Mutations at the interface of a nanobody designed against a RelE/ParE family toxin

The target is a bacterial RelE/ParE family toxin of a type II toxin-antitoxin system, with the sequence: MRIQILDLAKEDLVAGYRFYEKQEAGLGAYFLRHLYTDIDGLAITAGTHLKPYRHFHRALSKRFPFAIFYTVEDKVVKVRAITDCCRRPSWIRRHLRGA

The starting nanobody, numbered sequentially rather than by an antibody scheme, is: QVQLVESGGGLVQPGGSLRLSCAASGFTFDDYSIIYMGWFRQAPGQGLEAVAAIFIRIGFTYYADSVKGRFTISRDNSKNTLYLQMNSLRAEDTAVYYCAADFFLRGSPGPGRSYWGQGTLVTVSS

In silico complex, binder last:
Amino acid sequence: MRIQILDLAKEDLVAGYRFYEKQEAGLGAYFLRHLYTDIDGLAITAGTHLKPYRHFHRALSKRFPFAIFYTVEDKVVKVRAITDCCRRPSWIRRHLRGA
Amino acid sequence: QVQLVESGGGLVQPGGSLRLSCAASGFTFDDYSIIYMGWFRQAPGQGLEAVAAIFIRIGFTYYADSVKGRFTISRDNSKNTLYLQMNSLRAEDTAVYYCAADFFLRGSPGPGRSYWGQGTLVTVSS
């Protein structure tokens, strides 16, 4: 399947980059490298993940405490949001409304 | 083979301007594997500092606080070249400037691959 990262998910990745880069120089790029690997893996595994938030599939990052929320449309994986797993479910539901 | 070659460094007075170029070969700027392309610098006796970077896949441009408003990173995909426009130069901008490209390896859990140019010297002095 093709993969498309939508605008909210891009903003989420930038926020994650900035958060980790502040902790240590280079950690932001390391975060993105692992998130890109997890996202590209969805080309094979898309549609196999549970939907804990209505119509969004949720995949977990291997190395970082982040969840990748996506939908599948016409053989395209649309990455809609990327959230810190430590967020409360109510915060995640509100965030996904903008997806 | 990936190769990055910087040019455009030199001696300039405070308040002056320079434009650095980084000619890339062995990849194109629309490659999904690119995490970022950017500029780093190292002043004498100092560590390496990230100056500016373009995160192509997510459409984000980074600038260090010390250069915001004065420096502009850009690219020309048809020339496969990255640029750094440096305006309002200060003595503390004196450094060797490096072009870098950072890639992730698809299907690999490893750290990816970084490529660096040889550097170009910028001296800001009256």
């Amino acid at each position: 399947m093709r993969i498309q990262i939508l605008d909210l998910a891009k903003e989420d990745l930038v926020a994650g980059y900035r958060f980790y880069e502040k902790q240590e120089a280079g950690l932001g790029a390391y975060f993105l490298r692992h998130l890109y690997t997890d996202i590209d893996g969805l080309a094979i595994t898309a549609g196999t993940h549970l939907k804990p938030y209505r119509h969004f599939h949720r995949a977990l990052s291997k190395r970082f405490p982040f969840a990748i929320f996506y939908t599948v449309e016409d053989k395209v994986v649309k990455v809609r949001a990327i959230t810190d797993c430590c967020r409360r479910p109510s915060w995640i539901r509100r965030h996904l409304r903008g997806a | 083979q990936v190769q990055l070659v910087e040019s455009g460094g030199g001696l300039v007075q405070p308040g002056g301007s320079l434009r650095l170029s980084c000619a890339a070969s062995g990849f194109t700027f629309d490659d999904y594997s690119i995490i970022y392309m950017g500029w780093f610098r190292q002043a004498p006796g100092q560590g390496l500092e990230a100056v500016a970077a373009i995160f192509i896949r997510i459409g984000f441009t980074y600038y260090a606080d010390s250069v915001k408003g004065r420096f502009t990173i850009s690219r020309d995909n048809s020339k496969n070249t990255l640029y750094l426009q440096m305006n309002s130069l200060r003595a503390e901008d004196t450094a060797v400037y490096y072009c870098a490209a950072d890639f992730f390896l698809r299907g690999s859990p490893g750290p990816g691959r970084s490529y660096w140019g040889q550097g170009t010297l910028v001296t800001v002095s009256s």

All structures and binding outcomes described here are computed, and none has been measured by experiment.

The first step puts phenylalanine in place of Ile58, in the binder's CDR2 loop, and the variant is expected to be a weaker binder than the starting design. Isoleucine lies against target Lys10, Leu13, Val14, Leu32 and Tyr36, whereas the variant has no reliably predicted binding position. This largely nonpolar patch may suit a compact branched chain better than a flat ring.

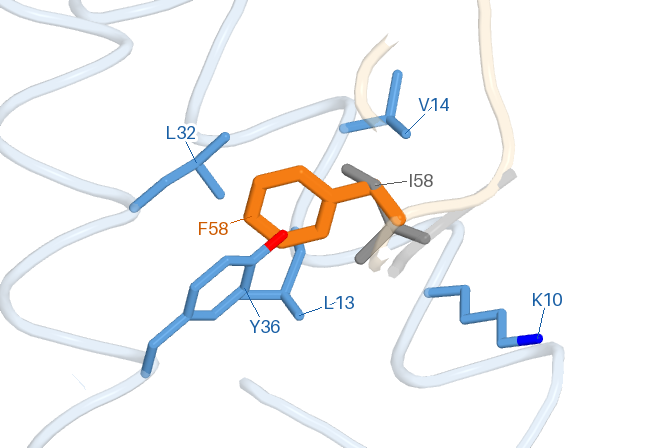
Phenylalanine in place of Ile58 near target Leu13, Val14 and Leu32, with the old side chain gray, the new one orange and target residues blue. Here and below, any dashes link polar atoms that lie close in one sampled model; the discussion ignores those that don't recur across predictions.

The next step combines valine in place of Ile58 with three CDR3 mutations: glutamate in place of Phe103, valine in place of Phe104 and alanine in place of Gly110. A much weaker binder is expected. The valines shrink two packing side chains, including the ring that meets target Arg33, Tyr36 and Asp40. The complex becomes uncertain, and no single mutation can be blamed.

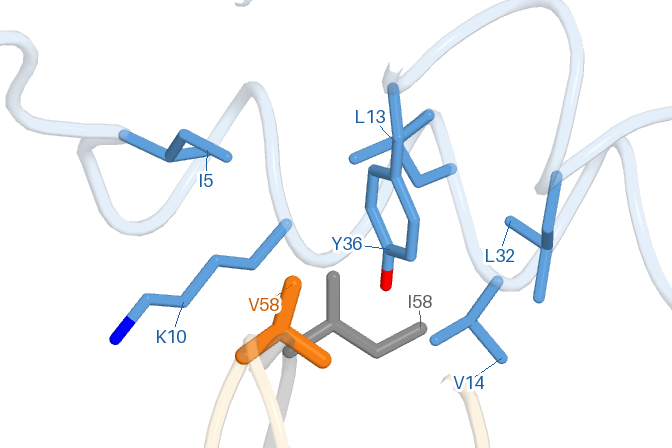
Valine in place of Ile58, with target Lys10, Leu13 and Tyr36.

With tyrosine in place of Arg57, leucine in place of Phe104, tyrosine in place of Arg106 and leucine in place of Pro109, the nanobody is expected to bind far more weakly than the starting design. Binder Arg57 forms a salt bridge with target Asp40 that neutral tyrosine cannot reproduce. That loss may contribute, though the variant cannot be placed well enough to tell.

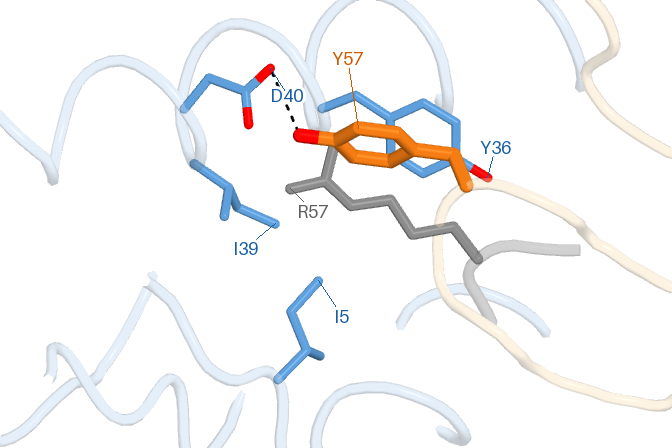
Tyrosine in place of Arg57, with target Ile5, Tyr36 and Asp40.

Tryptophan in place of Asp102, alone in CDR3, is expected to give a much weaker binder. The aspartate pairs with the positive charge of target Arg33, and with tryptophan no dependable complex emerges. Either the missing charge or the added bulk could be responsible.

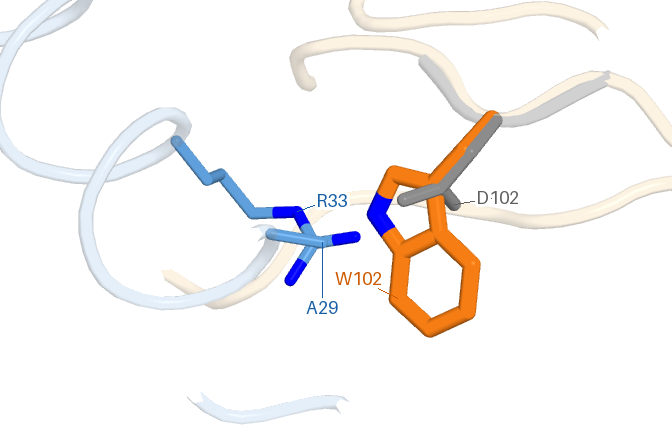
Tryptophan in place of Asp102, beside target Ala29 and Arg33.

The fifth step introduces threonine in place of Ile34, alanine in place of Arg57, glycine in place of Ile58 and phenylalanine in place of Asp102. Expected binding is far weaker. The side chains behind the salt bridges to target Asp40 and Arg33 disappear along with the packing surface of binder Ile58, plausibly explaining why no convincing arrangement is found.

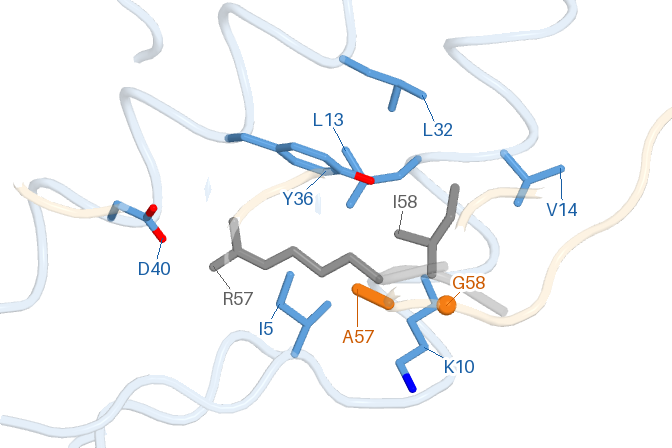
Glycine in place of Ile58 and alanine in place of Arg57, with target Leu13, Tyr36 and Asp40.

The starting design next receives leucine in place of Phe29, valine in place of Ile34 and leucine in place of Tyr36, all in CDR1, with aspartate in place of Gly59 in CDR2. This variant is expected to be a stronger binder and becomes the running best, carrying all four mutations forward. Where binder Tyr36 met target Ala29, the smaller leucine rests against target Tyr17; the other new residues make no persistent contact.

The nanobody also shifts. Its Phe55 gains target Val14, its Ile58 makes a backbone hydrogen bond to target Lys10, its Ile35 trades target Arg33 and Tyr36 for Ala29, and its Arg57 leaves target Ile5. Leu36 may permit this reseating, but its effect is not isolated.

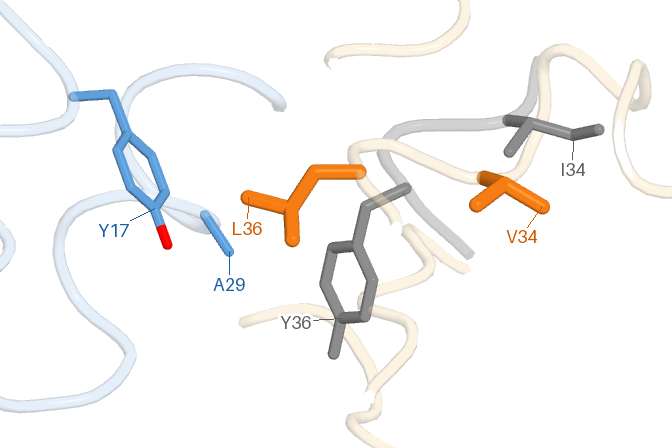
Leucine in place of binder Tyr36 and valine in place of Ile34, with target Tyr17 and Ala29.

Threonine in place of Ile35, asparagine in place of Phe55, phenylalanine in place of Tyr62 and threonine in place of Ser108 together are expected to make a much weaker binder than the running best. Between them, binder Ile35 and Phe55 cover target Val14, Tyr17, Ala29 and Leu32. Smaller polar residues probably suit that hydrophobic surface poorly, although the new contacts are unresolved.

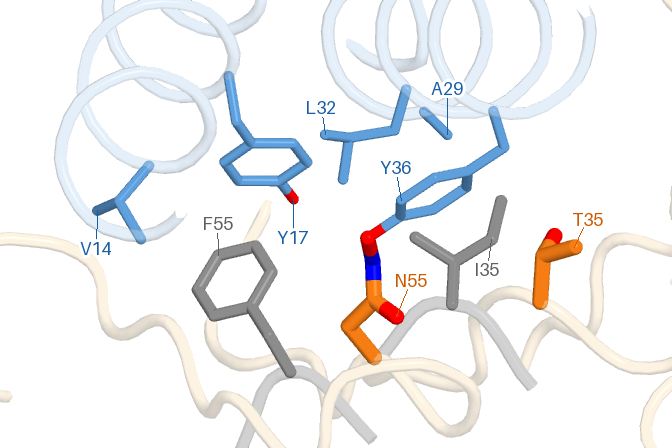
Threonine in place of Ile35 and asparagine in place of Phe55, with target Val14, Tyr17 and Leu32.

The eighth step puts alanine in place of Arg57, glycine in place of Ile58, glycine in place of Leu105 and tyrosine in place of Gly107. The expectation is a weaker binder. The nanobody docks differently, losing the salt bridge to target Asp40, and its Gly58 only grazes target Lys10. A new backbone hydrogen bond from binder Gly105 to target Thr37 apparently does not compensate.

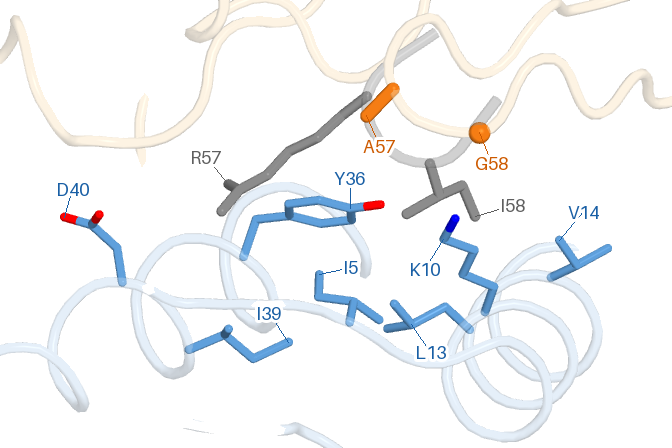
Glycine in place of Ile58 and alanine in place of Arg57, near target Lys10, Tyr36 and Asp40.

Restoring tyrosine in place of Leu36, with glycine in place of Ile58, phenylalanine in place of Asp102 and aspartate in place of Pro109, is expected to weaken binding greatly. In the running best, Leu36 meets target Tyr17 and Ile58 meets target Lys10, while the other two make only glancing contacts. The variant has no trustworthy placement, and the four effects cannot be separated.

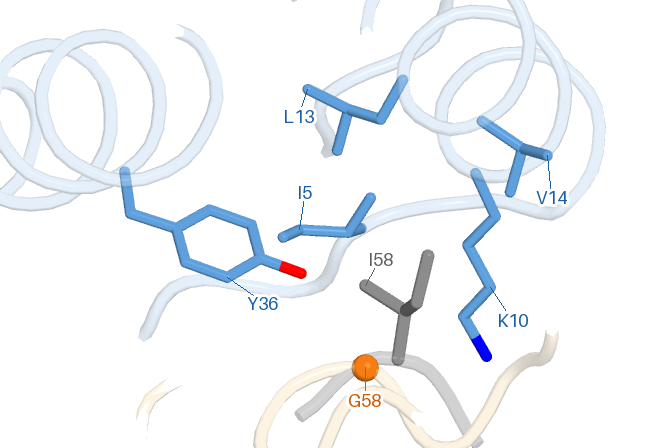
Glycine in place of Ile58, with target Ile5, Lys10 and Leu13.

Asparagine in place of Ile58, on its own, yields what is expected to be a much weaker binder. Isoleucine packs against target Lys10, but the variant cannot be positioned with confidence. Since asparagine is similar in size yet polar, nonpolar character appears to matter here.

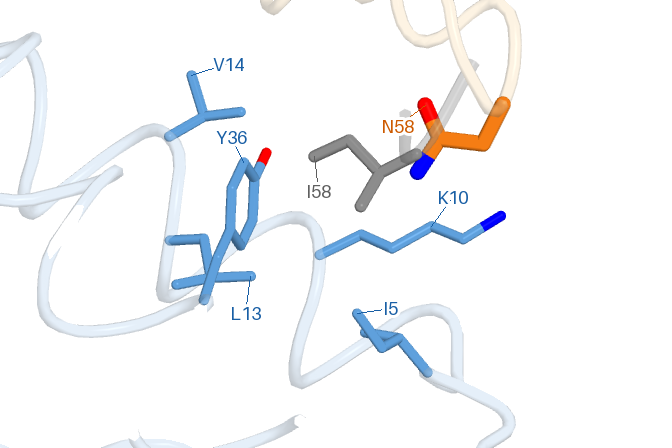
Asparagine in place of Ile58, with target Lys10, Leu13 and Val14.

The variant with tyrosine in place of Ile58 is expected to bind far more weakly than the running best. The ring reaches target Ile5 and Tyr36 and hydrogen bonds to Asp40, giving up Lys10. As the nanobody moves, its Phe55 loses target Val14 and its Ile35 exchanges target Ala29 and Leu32 for Arg33 and Tyr36. A new hydrogen bond thus need not improve an interface that rearranges around it.

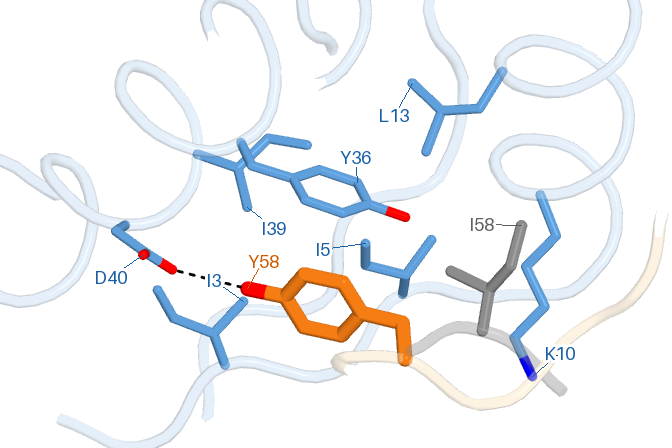
Tyrosine in place of Ile58, with target Ile5, Tyr36 and Asp40.

With tryptophan in place of Ile58, a much weaker binder is again expected. No credible complex replaces the one in which isoleucine meets target Lys10. All three aromatic residues have now fared worse, suggesting that this position depends on shape as well as hydrophobicity.

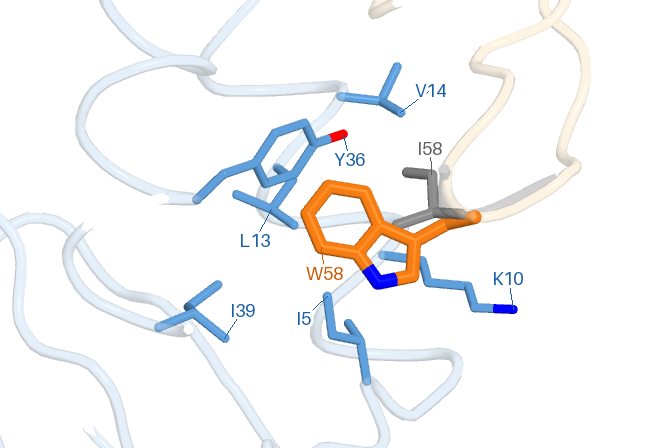
Tryptophan in place of Ile58, with target Lys10, Leu13 and Tyr36.

Asparagine in place of Ser108 leaves expected binding about the same, and the mutation is not kept. Neither side chain at this CDR3 position steadily touches the target, so exchanging one small polar group for another probably matters little.

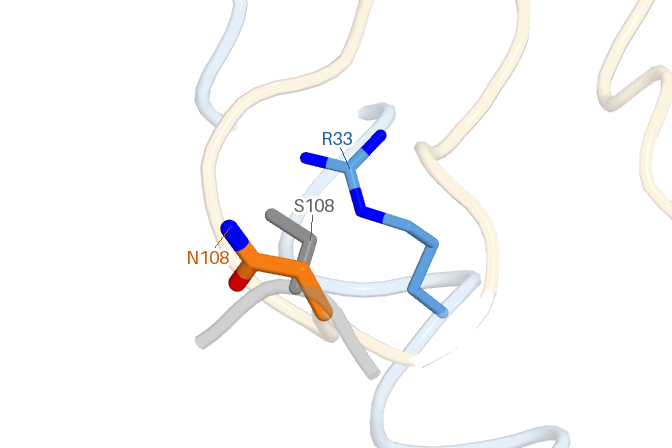
Asparagine in place of Ser108, with target Arg33.

The fourteenth step puts methionine in place of Phe60, in CDR2. The variant is expected to be a much stronger binder and becomes the running best. Both side chains lie against target Lys10, Glu11 and Val14, so local contacts alone do not explain the gain. The nanobody does shift: its Ile35 leaves target Ala29 and regains Arg33 and Tyr36, while its framework Ala50 meets target Glu21. Flexible methionine may follow the helix surface more easily than a rigid ring, letting the rest of the interface settle.

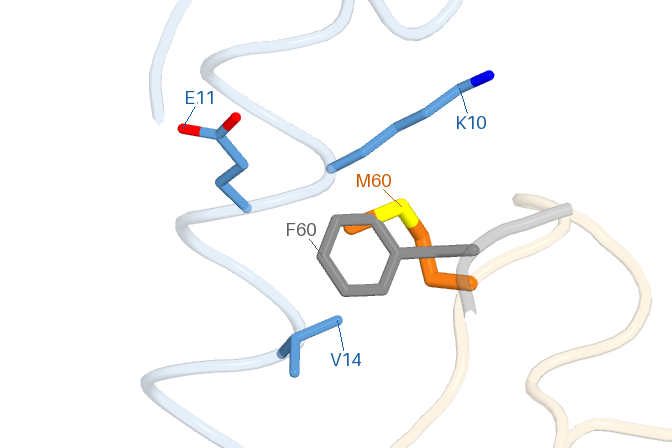
Methionine in place of Phe60, with target Lys10, Glu11 and Val14.

Next come glutamate in place of Ser33, phenylalanine in place of Leu36, phenylalanine in place of Met60 and tyrosine in place of Phe104. The result is expected to be a much weaker binder. Binder Glu33 gains target Tyr36, but binder position 36 loses target Tyr17 and Ala29, position 60 trades target Lys10 and Glu11 for Arg18, and position 104 loses target Thr37. Reversing the favorable methionine mutation is probably part of the cost.

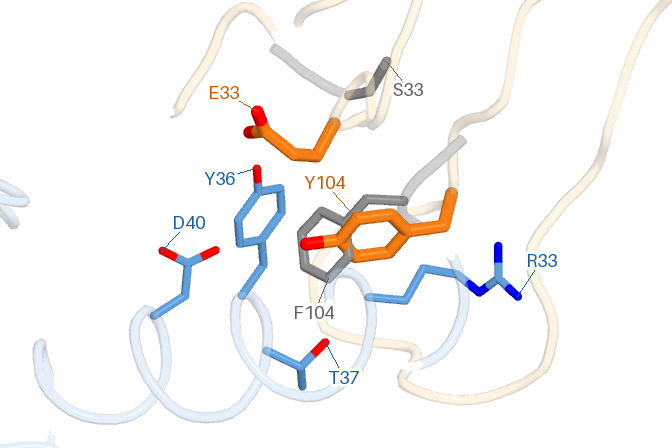
Tyrosine in place of Phe104 and glutamate in place of Ser33, with target Arg33, Tyr36 and Thr37.

Phenylalanine in place of Gly112, in CDR3, is expected to give a comparable binder and is not retained. The ring settles against target Arg33 and binder Ser108 gains a hydrogen bond to target Asp40. However, binder Pro109 leaves target Thr37 and binder Gly110 loses its backbone hydrogen bond to Arg33, so gains and losses may cancel.

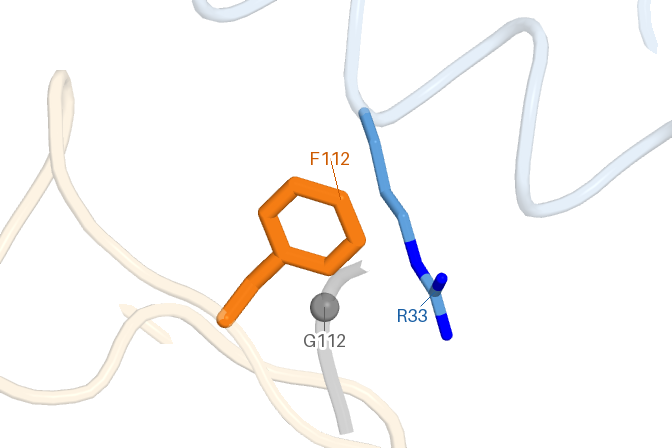
Phenylalanine in place of Gly112, beside target Arg33.

Tyrosine in place of Phe104, now alone, makes little difference to expected binding, and the running best stands. The ring still meets target Arg33 and Tyr36, exchanging packing against Thr37 for a hydrogen bond to Asp40. This tolerance suggests that the large loss in the fifteenth step arises from the other mutations or their combination.

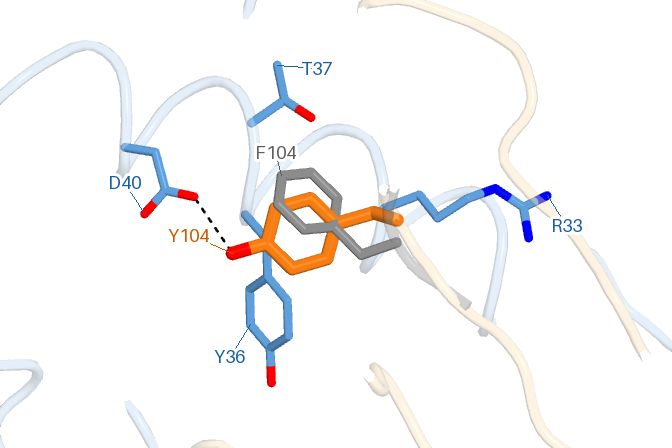
Tyrosine in place of Phe104, with target Arg33, Tyr36 and Asp40.

The eighteenth step puts tyrosine in place of Leu36, alanine in place of Arg57, glycine in place of Ile58 and phenylalanine in place of Met60. The variant is expected to be a much weaker binder than the running best. It reverses two retained mutations and removes the side chains that pair with target Asp40 and pack against target Ile5, Lys10 and Leu13. No reliable complex is predicted, and any of the four mutations may contribute.

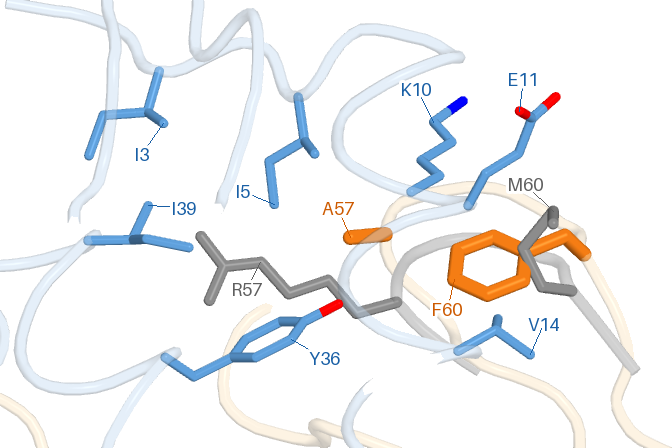
Phenylalanine in place of Met60 and alanine in place of Arg57, with target Lys10, Glu11, Val14 and Tyr36.

With isoleucine in place of Phe55, in CDR2, the nanobody is expected to be a weaker binder, and the mutation is not kept. Both residues contact target Val14, Tyr17 and Leu32, though the ring may cover them more fully. Elsewhere, binder Leu48 gains target Ala25 and binder Gly110 loses its hydrogen bond to target Arg33, but each change also appears in a neutral step, so neither clearly explains the result.

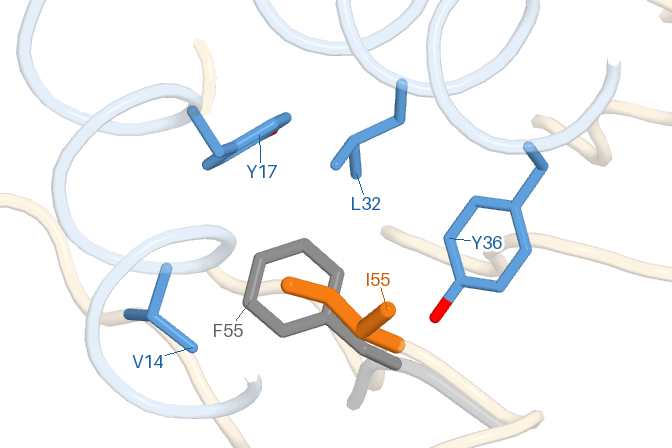
Isoleucine in place of Phe55, with target Val14, Tyr17 and Leu32.

The best design overall, expected to be a much stronger binder than the start, carries Leu29, Val34, Leu36, Asp59 and Met60: QVQLVESGGGLVQPGGSLRLSCAASGFTLDDYSVILMGWFRQAPGQGLEAVAAIFIRIDMTYYADSVKGRFTISRDNSKNTLYLQMNSLRAEDTAVYYCAADFFLRGSPGPGRSYWGQGTLVTVSS

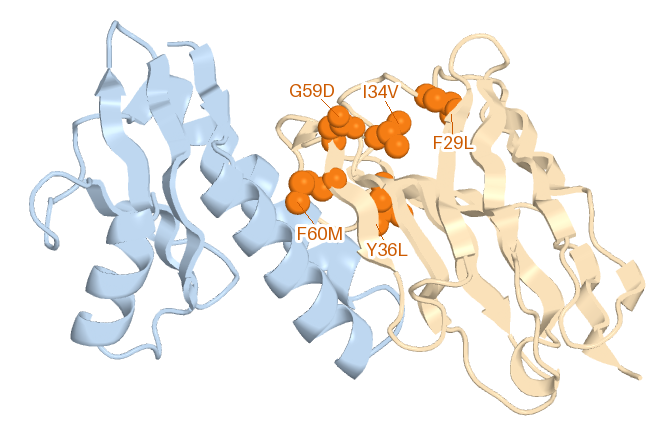
The final complex, with the target pale blue, the binder pale orange and side chains that differ from the start as orange spheres.

The predictions favor a binder that covers the target's helices with nonpolar side chains of particular shapes. The clearest preferences are isoleucine at 58 against target Ile5, Lys10 and Leu13, methionine at 60 against target Lys10, Glu11 and Val14, and phenylalanine at 55 against target Val14, Tyr17 and Leu32. Binder Ile35 and Leu36 extend this surface, though neither is tested alone, and position 104 accepts phenylalanine or tyrosine. Complementary charges accompany the packing: binder Asp102 pairs with target Arg33 and, on evidence from combined mutations only, binder Arg57 is favored opposite target Asp40. The predictions disfavor aromatic or polar residues at 58, phenylalanine at 60, isoleucine at 55 and a bulky neutral residue at 102.